# Reading a nanobody interface, side chain by side chain

The target is subunit IIA of a PTS sorbitol transporter from Lachnospiraceae: MKWNAVITETGSEVMGLLRASNQVDFRPNDRPTDLADYSVSYEGRPSEDLKKGDRIEIGSSSFRIVGLGANVNEKLQTRGTCTMNFSEKHTPATPDSIMLSGIGYPETCIKNGAKISVK

The starting binder is a 119-residue nanobody: EVQLVESGGGVVQPGRSLRLSCAASGFTLSNNELSWVRQAPGKGLEWIGDISKKGETYYNPSLKSLVTISRDDSTNTLYLQMNSLRAEDTAIYYCAKPVVSRGRLVELWGKGTLVTVSS

Here is the predicted structure of the unmutated complex.
């Protein structure tokens, strides 16, 4: 598996940011952060690079990567952070964006205890 | 109002050391997580490391033995010490602060300071 993780905390501002920008920021929980209110914390860092066409399963929802910013894999493999964008757009919103398409509803599938997996 | 200004770059020979500074205005460094990142010519951004508001430091594993981040609260200045410089360390170096802007979590950067390692 490229990524096998669990969501451990969802910051209080995350749903507001999701509604405002269609984006959710993810951070590993293996060190302290001053950004906990603005991000989703997870345990289980990815072991391999992501690529366009990969599927990200979050809870019971499944999304396909339809666009991938040029800096995503470096950031994910070093800092452990990423931004998931649920706008259905294919062009990366920023160099750090994972552009996702799928039938899932991120406001309900992104919650404490939900698993993140990429095969 | 909130500004970050990097300085201390220049041309150095391989094997030498260099200390970069990041002067902050409009906010107090010790109340913020801060980062150093760099961008080599024709490459994407590379994370160097973070310093938490408590002063704890975390580094990109590939750079961990070569860099040290420190902070001087009395002068509101962040530092990056770099040792044993190589040609591949040629880059524009930035310090960064997280901010929420227009419904997104983003990083505020300075203008950067150029380090050229020339043999």
């Amino acid at each position: 598996m490229k990524w096998n993780a669990v969501i451990t905390e969802t910051g209080s501002e995350v749903m507001g940011l999701l509604r405002a920008s269609n984006q959710v920021d993810f951070r590993p929980n293996d060190r302290p952060t001053d950004l906990a209110d603005y991000s989703v914390s997870y345990e289980g860092r990815p072991s391999e690079d992501l690529k366009k066409g990969d599927r990200i399963e979050i809870g019971s929802s499944s999304f396909r990567i339809v666009g991938l910013g040029a800096n995503v894999n470096e950031k994910l493999q070093t800092r452990g952070t990423c931004t998931m964008n649920f706008s259905e757009k294919h062009t990366p919103a920023t160099p750090d964006s994972i552009m996702l398409s799928g039938i899932g509803y991120p406001e309900t599938c992104i919650k404490n205890g939900a698993k993140i997996s990429v095969k | 109002e909130v500004q970050l200004v990097e300085s201390g770059g220049g041309v150095v020979q391989p094997g030498r050391s260099l200390r970069l500074s990041c002067a902050a205005s409009g906010f107090t460094l010790s109340n913020n997580e801060l980062s150093w990142v760099r961008q080599a010519p024709g490459k994407g951004l590379e994370w160097i490391g973070d310093i938490s508001k408590k002063g704890e430091t975390y580094y990109n594993p590939s750079l961990k033995s070569l860099v040290t981040i420190s902070r001087d609260d009395s002068t509101n200045t962040l530092y990056l010490q770099m040792n044993s410089l190589r040609a591949e360390d040629t880059a524009i170096y930035y310090c960064a602060k997280p901010v929420v802007s227009r419904g997104r979590l983003v990083e505020l950067w300075g203008k950067g300071t150029l380090v050229t390692v020339s043999s």

Residues are numbered sequentially along each chain, without an antibody numbering scheme. Structures and outcomes alike are computed rather than measured, with each effect coming from a comparison of predicted interfaces.

The site includes a target loop carrying Arg31, Pro32, Thr33, Asp34, Leu35 and Tyr38. Target strands contribute Gln23, Asp25 and Arg27, and helices add Ser21, Asn71, Glu74, Thr78 and Arg79. Every mutation is in the binder, and each variant is compared with the parent sequence, meaning the best design so far.

## CDR3 and the contacts around the target loop

V100W and E107Y replace two CDR3 residues: Val100, which rests against target Tyr38, and Glu107, which forms a salt bridge with target Arg79. What the pair does to predicted binding is weaken it greatly. The variant cannot be placed reliably on the target. Added bulk and a lost charge pair are both plausible causes.

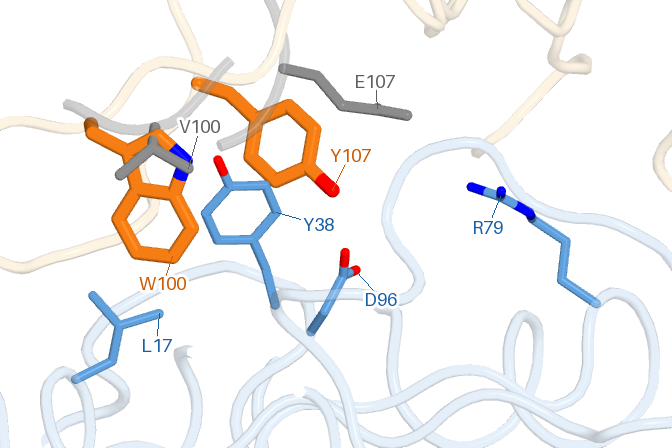
V100W and E107Y near target Tyr38 and Arg79, with old side chains gray, new ones orange and target residues blue. The close-ups each come from a single predicted structure, whose polar contacts are dashed; the text counts only contacts that most of the models share.

L34M, Y58W and P98Y come together. Leu34 has no stable target contact, Tyr58 lies against target Arg31 and Pro32, and Pro98 touches target Leu35. If these mutations go ahead, the parent sequence is expected to be outperformed, so all three are carried forward. Met34 still has no steady partner, Trp58 covers the same residues with a larger ring, and Tyr98 keeps its packing while adding a hydrogen bond to target Lys75. The broader ring may help, but no mutation is isolated.

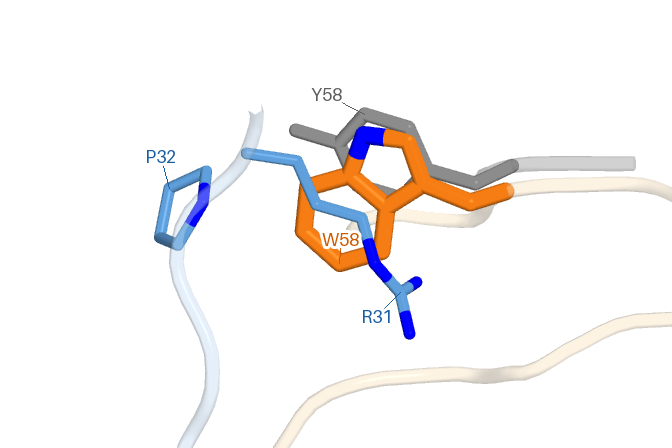
Y58W beside target Arg31 and Pro32.

E33S and R104G change CDR1 and CDR3. Glu33 pairs with target Arg27 and hydrogen-bonds to target Thr33 and the Asp34 backbone, while Arg104 leans on target Ser21. The prediction marks this variant as affinity-lowering. Ser33 hydrogen-bonds to target Asp34 but cannot replace the salt bridge, and Gly104 only grazes the surface. Both replacements may simply have too little reach.

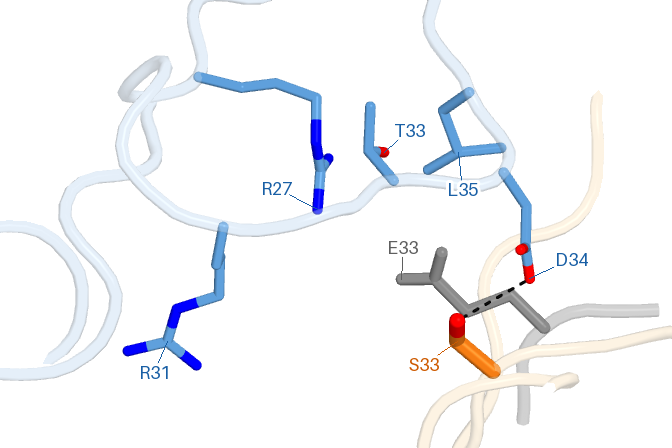
E33S among target Arg27, Thr33 and Asp34.

D50W, W58E and Y98F alter Asp50, which bridges target Arg31 and Arg79; Trp58, on target Arg31 and Pro32; and Tyr98, on target Leu35 and Lys75. The computed verdict is strongly detrimental. No dependable binding geometry emerges, though putting a large neutral ring where an acid served two arginines is a reasonable suspect.

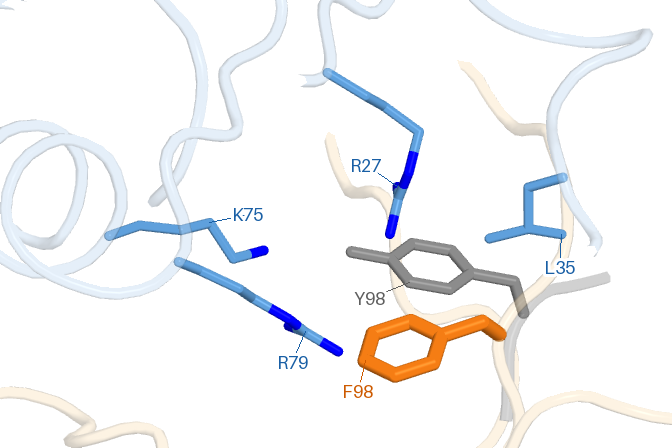
Y98F, laid onto the parent's pose, near target Leu35, Lys75 and Arg79.

In S52Q, W58L and G103L, the outgoing Ser52 brushes target Asp34, Trp58 covers target Arg31 and Pro32, and Gly103 makes a backbone hydrogen bond to target Ser21. Introduced into the parent sequence, these mutations produce a large loss in predicted binding. The modelled complex is too uncertain to read. Leucine might crowd the glycine's position, or substitute poorly for the flat ring at 58.

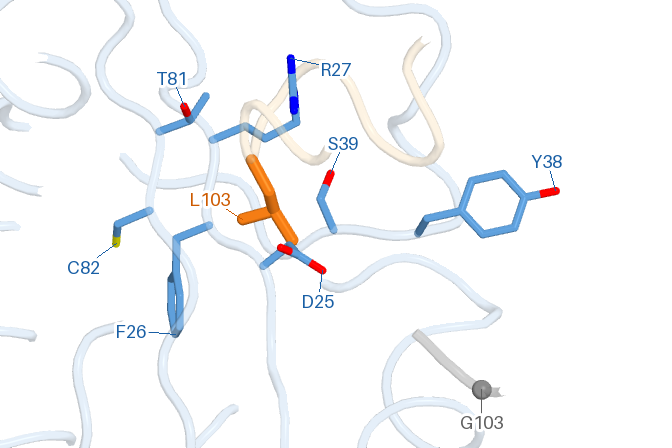
G103L, laid onto the parent's pose, near target Asp25, Arg27 and Tyr38.

## CDR2 and the tip of CDR3

S52I, E56T and R102N involve lightly engaged positions: Ser52 skims target Asp34, and neither Glu56 nor Arg102 has a steady partner. Their predicted effect on binding is to strengthen it, and all three join the parent sequence. Ile52 now sits against target Pro32, while Thr56 and Asn102 make no lasting contact. Nonpolar packing on the proline ring is a plausible source of the gain, which comes even as binder Asp50 loses its bridge to target Arg79.

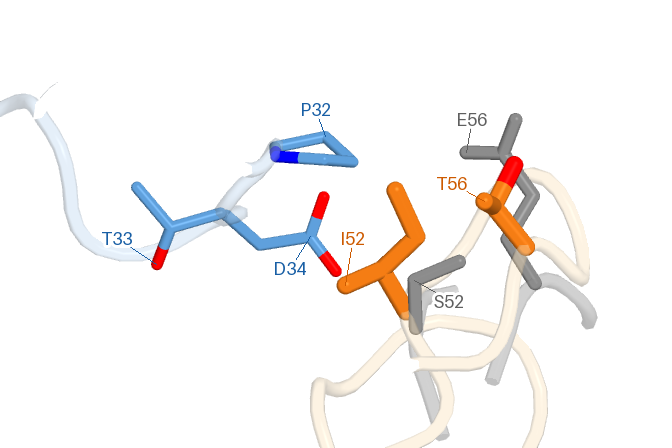
S52I and E56T beside target Pro32, Thr33 and Asp34.

R104L and L105Q replace neighbors: Arg104 contacts target Ser21 and Gln23, and Leu105 contacts target Asp25 and Tyr38. With these in place, the parent sequence is predicted to be the better binder by far. Leu104 retains only target Gln23. Gln105 meets target Asp25 and Leu35 but leaves Tyr38, and binder Glu33 loses its bridge to target Arg27. A polar residue at 105 may unsettle the fit well beyond CDR3.

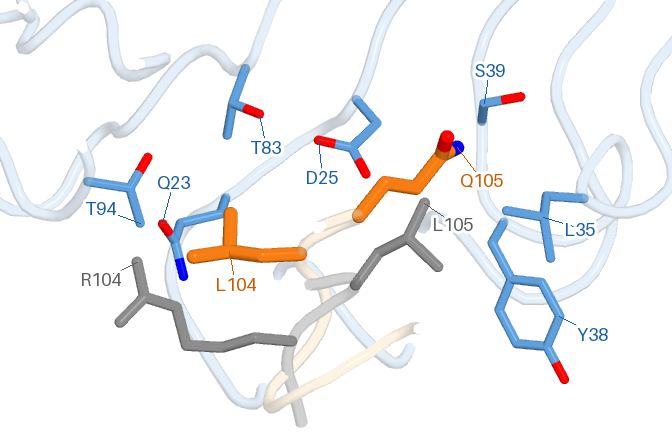
R104L and L105Q near target Gln23, Asp25, Leu35 and Tyr38.

## Around target Pro32 and Leu35

S35V, K53S and Y98F each change a hydrogen-bonding residue. Ser35 bonds to target Arg79, the Lys53 backbone to target Asp34, and Tyr98 now to target Lys75 and Arg79. The variant is computed to be roughly affinity-preserving, and the parent sequence stays. Val35 hardly reaches target Arg79, Phe98 keeps target Leu35, and Ser53 adds a side-chain bond to target Asp34. Either the lost hydroxyls matter little or the new bond compensates.

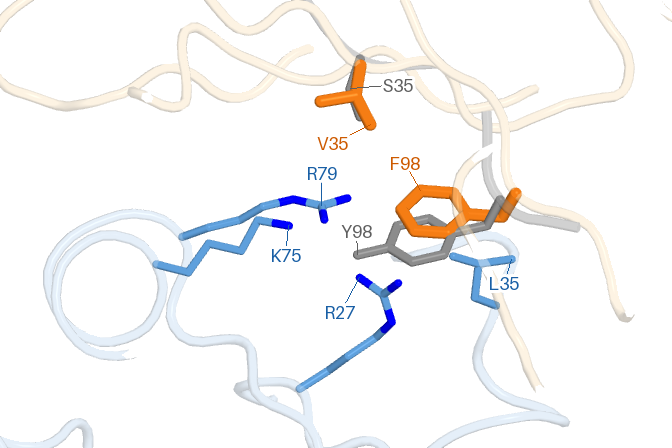
Y98F and S35V near target Leu35, Lys75 and Arg79.

I52S and Y98L exchange the isoleucine on target Pro32 and the tyrosine on target Leu35, Lys75 and Arg79. The modelled verdict is heavily detrimental. Ser52 makes only a glancing contact with target Asp34, while Leu98 holds on to target Leu35 alone. Since the previous variant tolerated losing the tyrosine's hydrogen bonds, missing proline packing or leucine's shape is the likelier cause.

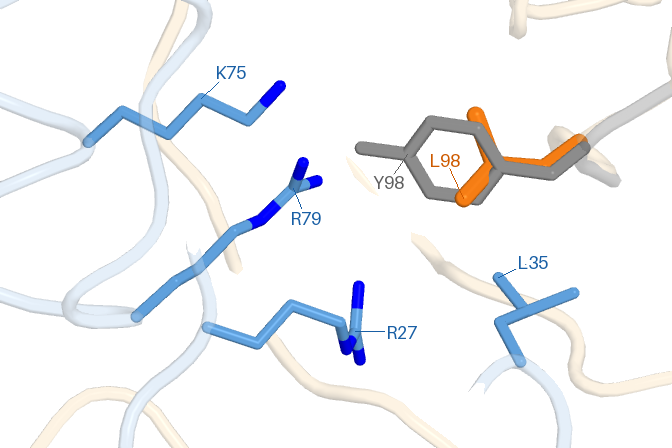
Y98L near target Leu35, Lys75 and Arg79.

I52V, T56V and R104Q act on Ile52, against target Pro32; Thr56, without a regular partner; and Arg104, against target Ser21 and Gln23. Placed in the parent sequence, they produce essentially no net change in predicted binding and are not kept. Both valines touch target Pro32, with Val52 also reaching target Thr33 and Asp34, and Gln104 keeps target Ser21. A smaller branched side chain apparently suffices at 52, at least in this company.

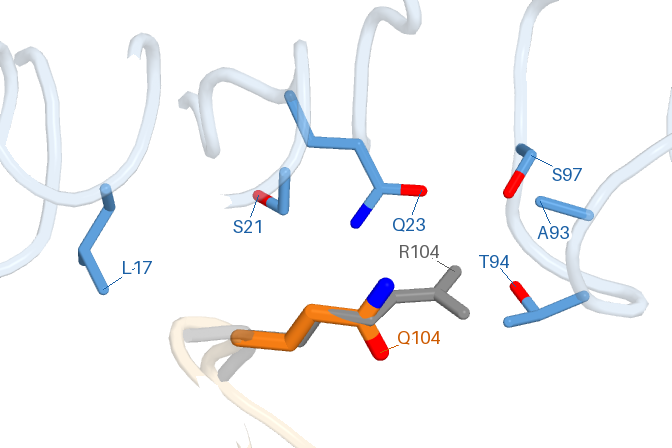
R104Q near target Leu17, Ser21 and Gln23.

I52L, Y98P and R104L replace Ile52 on target Pro32, Tyr98 on target Leu35, Lys75 and Arg79, and Arg104 on target Ser21 and Gln23. What they do to modelled binding is weaken it. Both leucines keep their predecessors' partners, and Leu52 adds target Asp34. Pro98 retains target Leu35 without the hydrogen bonds, while binder Asp50 regains target Arg79. These contacts do not clearly explain the loss.

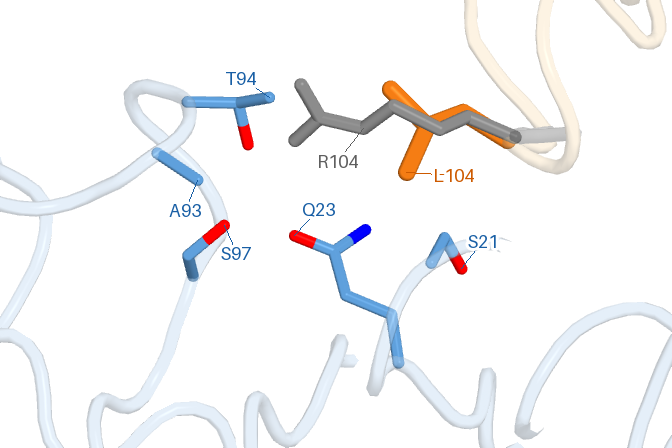
R104L near target Ser21, Gln23 and Thr94.

## CDR1 and the target loop

E33Q, W58T and R104G take out the glutamate paired with target Arg27, the tryptophan on target Arg31 and Pro32, and the arginine on target Ser21 and Gln23. If they go ahead, the parent sequence is expected to remain much the better binder. Gln33 preserves the hydrogen bonds but not the salt bridge, Thr58 loses target Pro32, and Gly104 scarcely makes contact. The drop is larger than for E33S with R104G, hinting that the ring at 58 matters, although the parents differ.

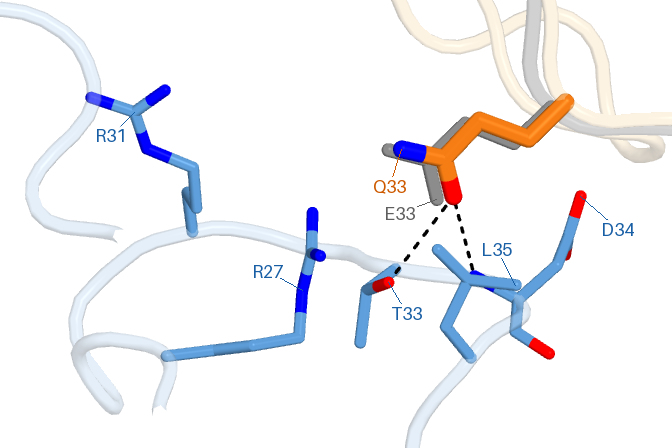
E33Q among target Arg27, Thr33, Asp34 and Leu35.

N32H changes a residue that just skims target Asp34. It comes with Y98P and R104L, again replacing the tyrosine on target Leu35, Lys75 and Arg79 and the arginine on target Ser21 and Gln23. This variant is predicted to be about affinity-preserving and is not adopted. His32 remains peripheral, Pro98 touches target Leu35, and Leu104 touches target Ser21. The same two CDR3 mutations fared worse alongside I52L, so leucine may fit poorly at 52, or His32 may offset a cost.

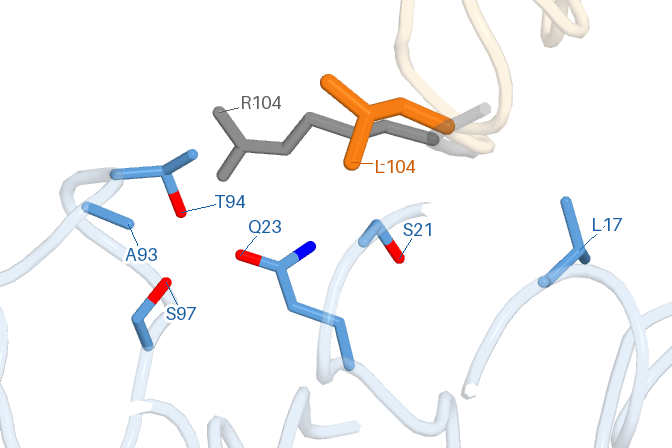
R104L beside target Leu17, Ser21 and Gln23.

## Around target Arg79

V100N and E107W replace the valine on target Tyr38 and the glutamate that now bridges target Lys75 and Arg79. The computed verdict is detrimental. Asn100 leaves the tyrosine and only brushes target Leu17. Trp107 lies against target Arg79 without balancing its charge, and binder Glu33 switches from target Arg27 to Arg79. Lost nonpolar packing and rearranged charge pairs could both contribute.

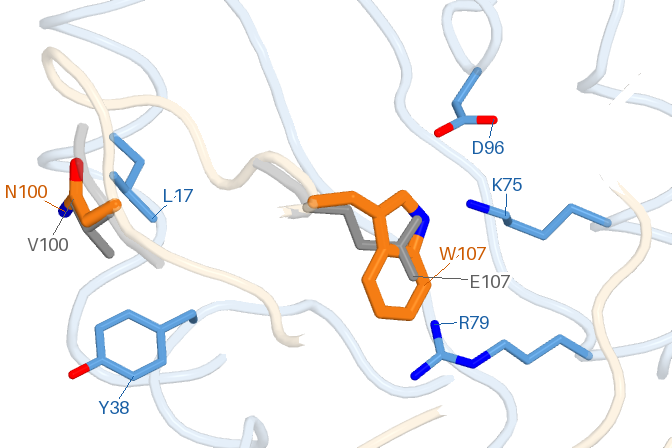
V100N and E107W near target Leu17, Tyr38, Lys75 and Arg79.

S35K, D50E and E107D alter Ser35, bonded to target Arg79; Asp50, paired with target Arg31; and Glu107, paired with target Lys75 and Arg79. In the parent sequence, they produce a steep loss in predicted binding. Glu50 reaches target Arg27 as well as Arg31, but Lys35 puts a positive charge beside target Arg79, and Asp107 loses steady contact. Repulsion and the shorter acid at 107 probably outweigh the new bridge.

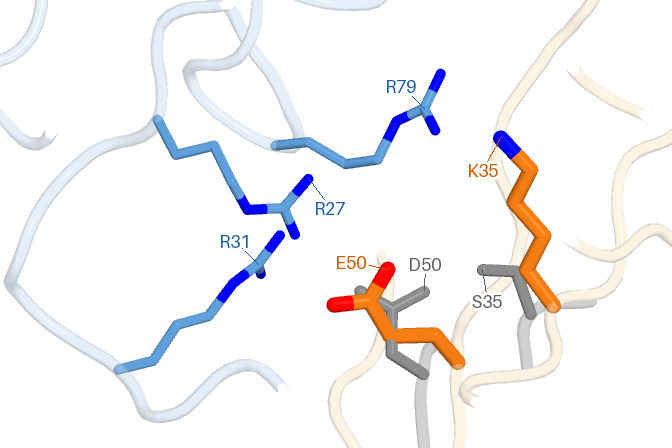
D50E and S35K among target Arg27, Arg31 and Arg79.

T56E and Y98P restore two starting residues. Thr56 has no consistent contact, while Tyr98 touches target Leu35 and bonds to target Lys75 and Arg79. What the pair does to predicted binding is strengthen it, and both are kept. Glu56 only grazes target Pro32, and Pro98 stays on target Leu35. Binder Asp50 regains target Arg79, and the binder's Leu45 backbone bonds to target Asn71. Those contacts also returned in the other Y98P variants, so they cannot alone explain the gain.

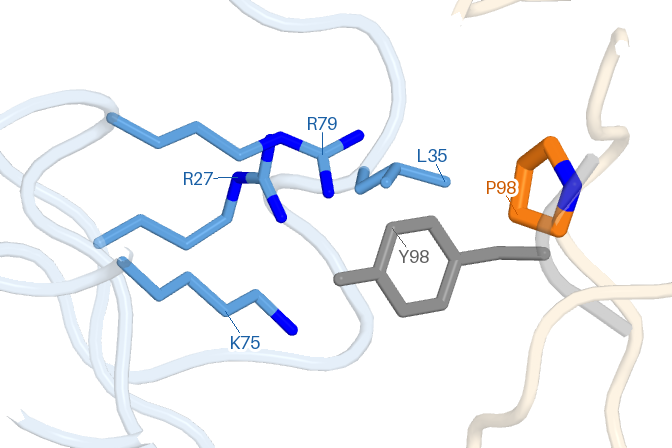
Y98P near target Leu35, Lys75 and Arg79.

## The interface as a whole

That variant is the best overall, with far better predicted binding than the start: EVQLVESGGGVVQPGRSLRLSCAASGFTLSNNEMSWVRQAPGKGLEWIGDIIKKGETWYNPSLKSLVTISRDDSTNTLYLQMNSLRAEDTAIYYCAKPVVSNGRLVELWGKGTLVTVSS

It differs from the start by L34M, S52I, Y58W and R102N, and its interface is modelled with confidence. Of those residues, only Ile52 and Trp58 make steady contact, both touching target Pro32.

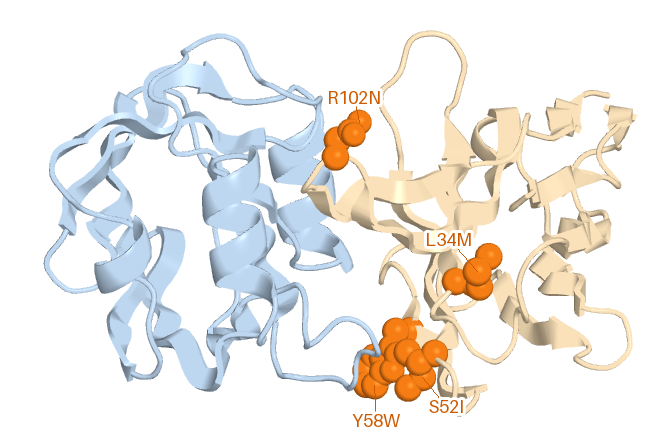
The final complex, with the target pale blue, the binder pale orange and side chains that differ from the start as orange spheres.

The predictions favor a binder that meets the target's arginines with acids: Glu33 for Arg27 and Arg31, Asp50 for Arg31 and Arg79, and Glu107 for Arg79. They also favor nonpolar cover for target Pro32, from isoleucine or perhaps valine at 52 and a broad aromatic ring at 58. In CDR3, the preferred set is Pro98 on target Leu35, Val100 on target Tyr38, Gly103 at target Ser21 and Leu105 against target Asp25. Binder positions 53 and 104 appear more flexible, although glycine at 104 occurs only in losing variants.

Because the mutations came in groups, the warnings are inferences too. The predictions argue against neutralizing those acids, shortening Glu107, placing a positive charge at 35, removing the ring at 58, adding bulk at 100 or 103, and making 100 or 105 polar.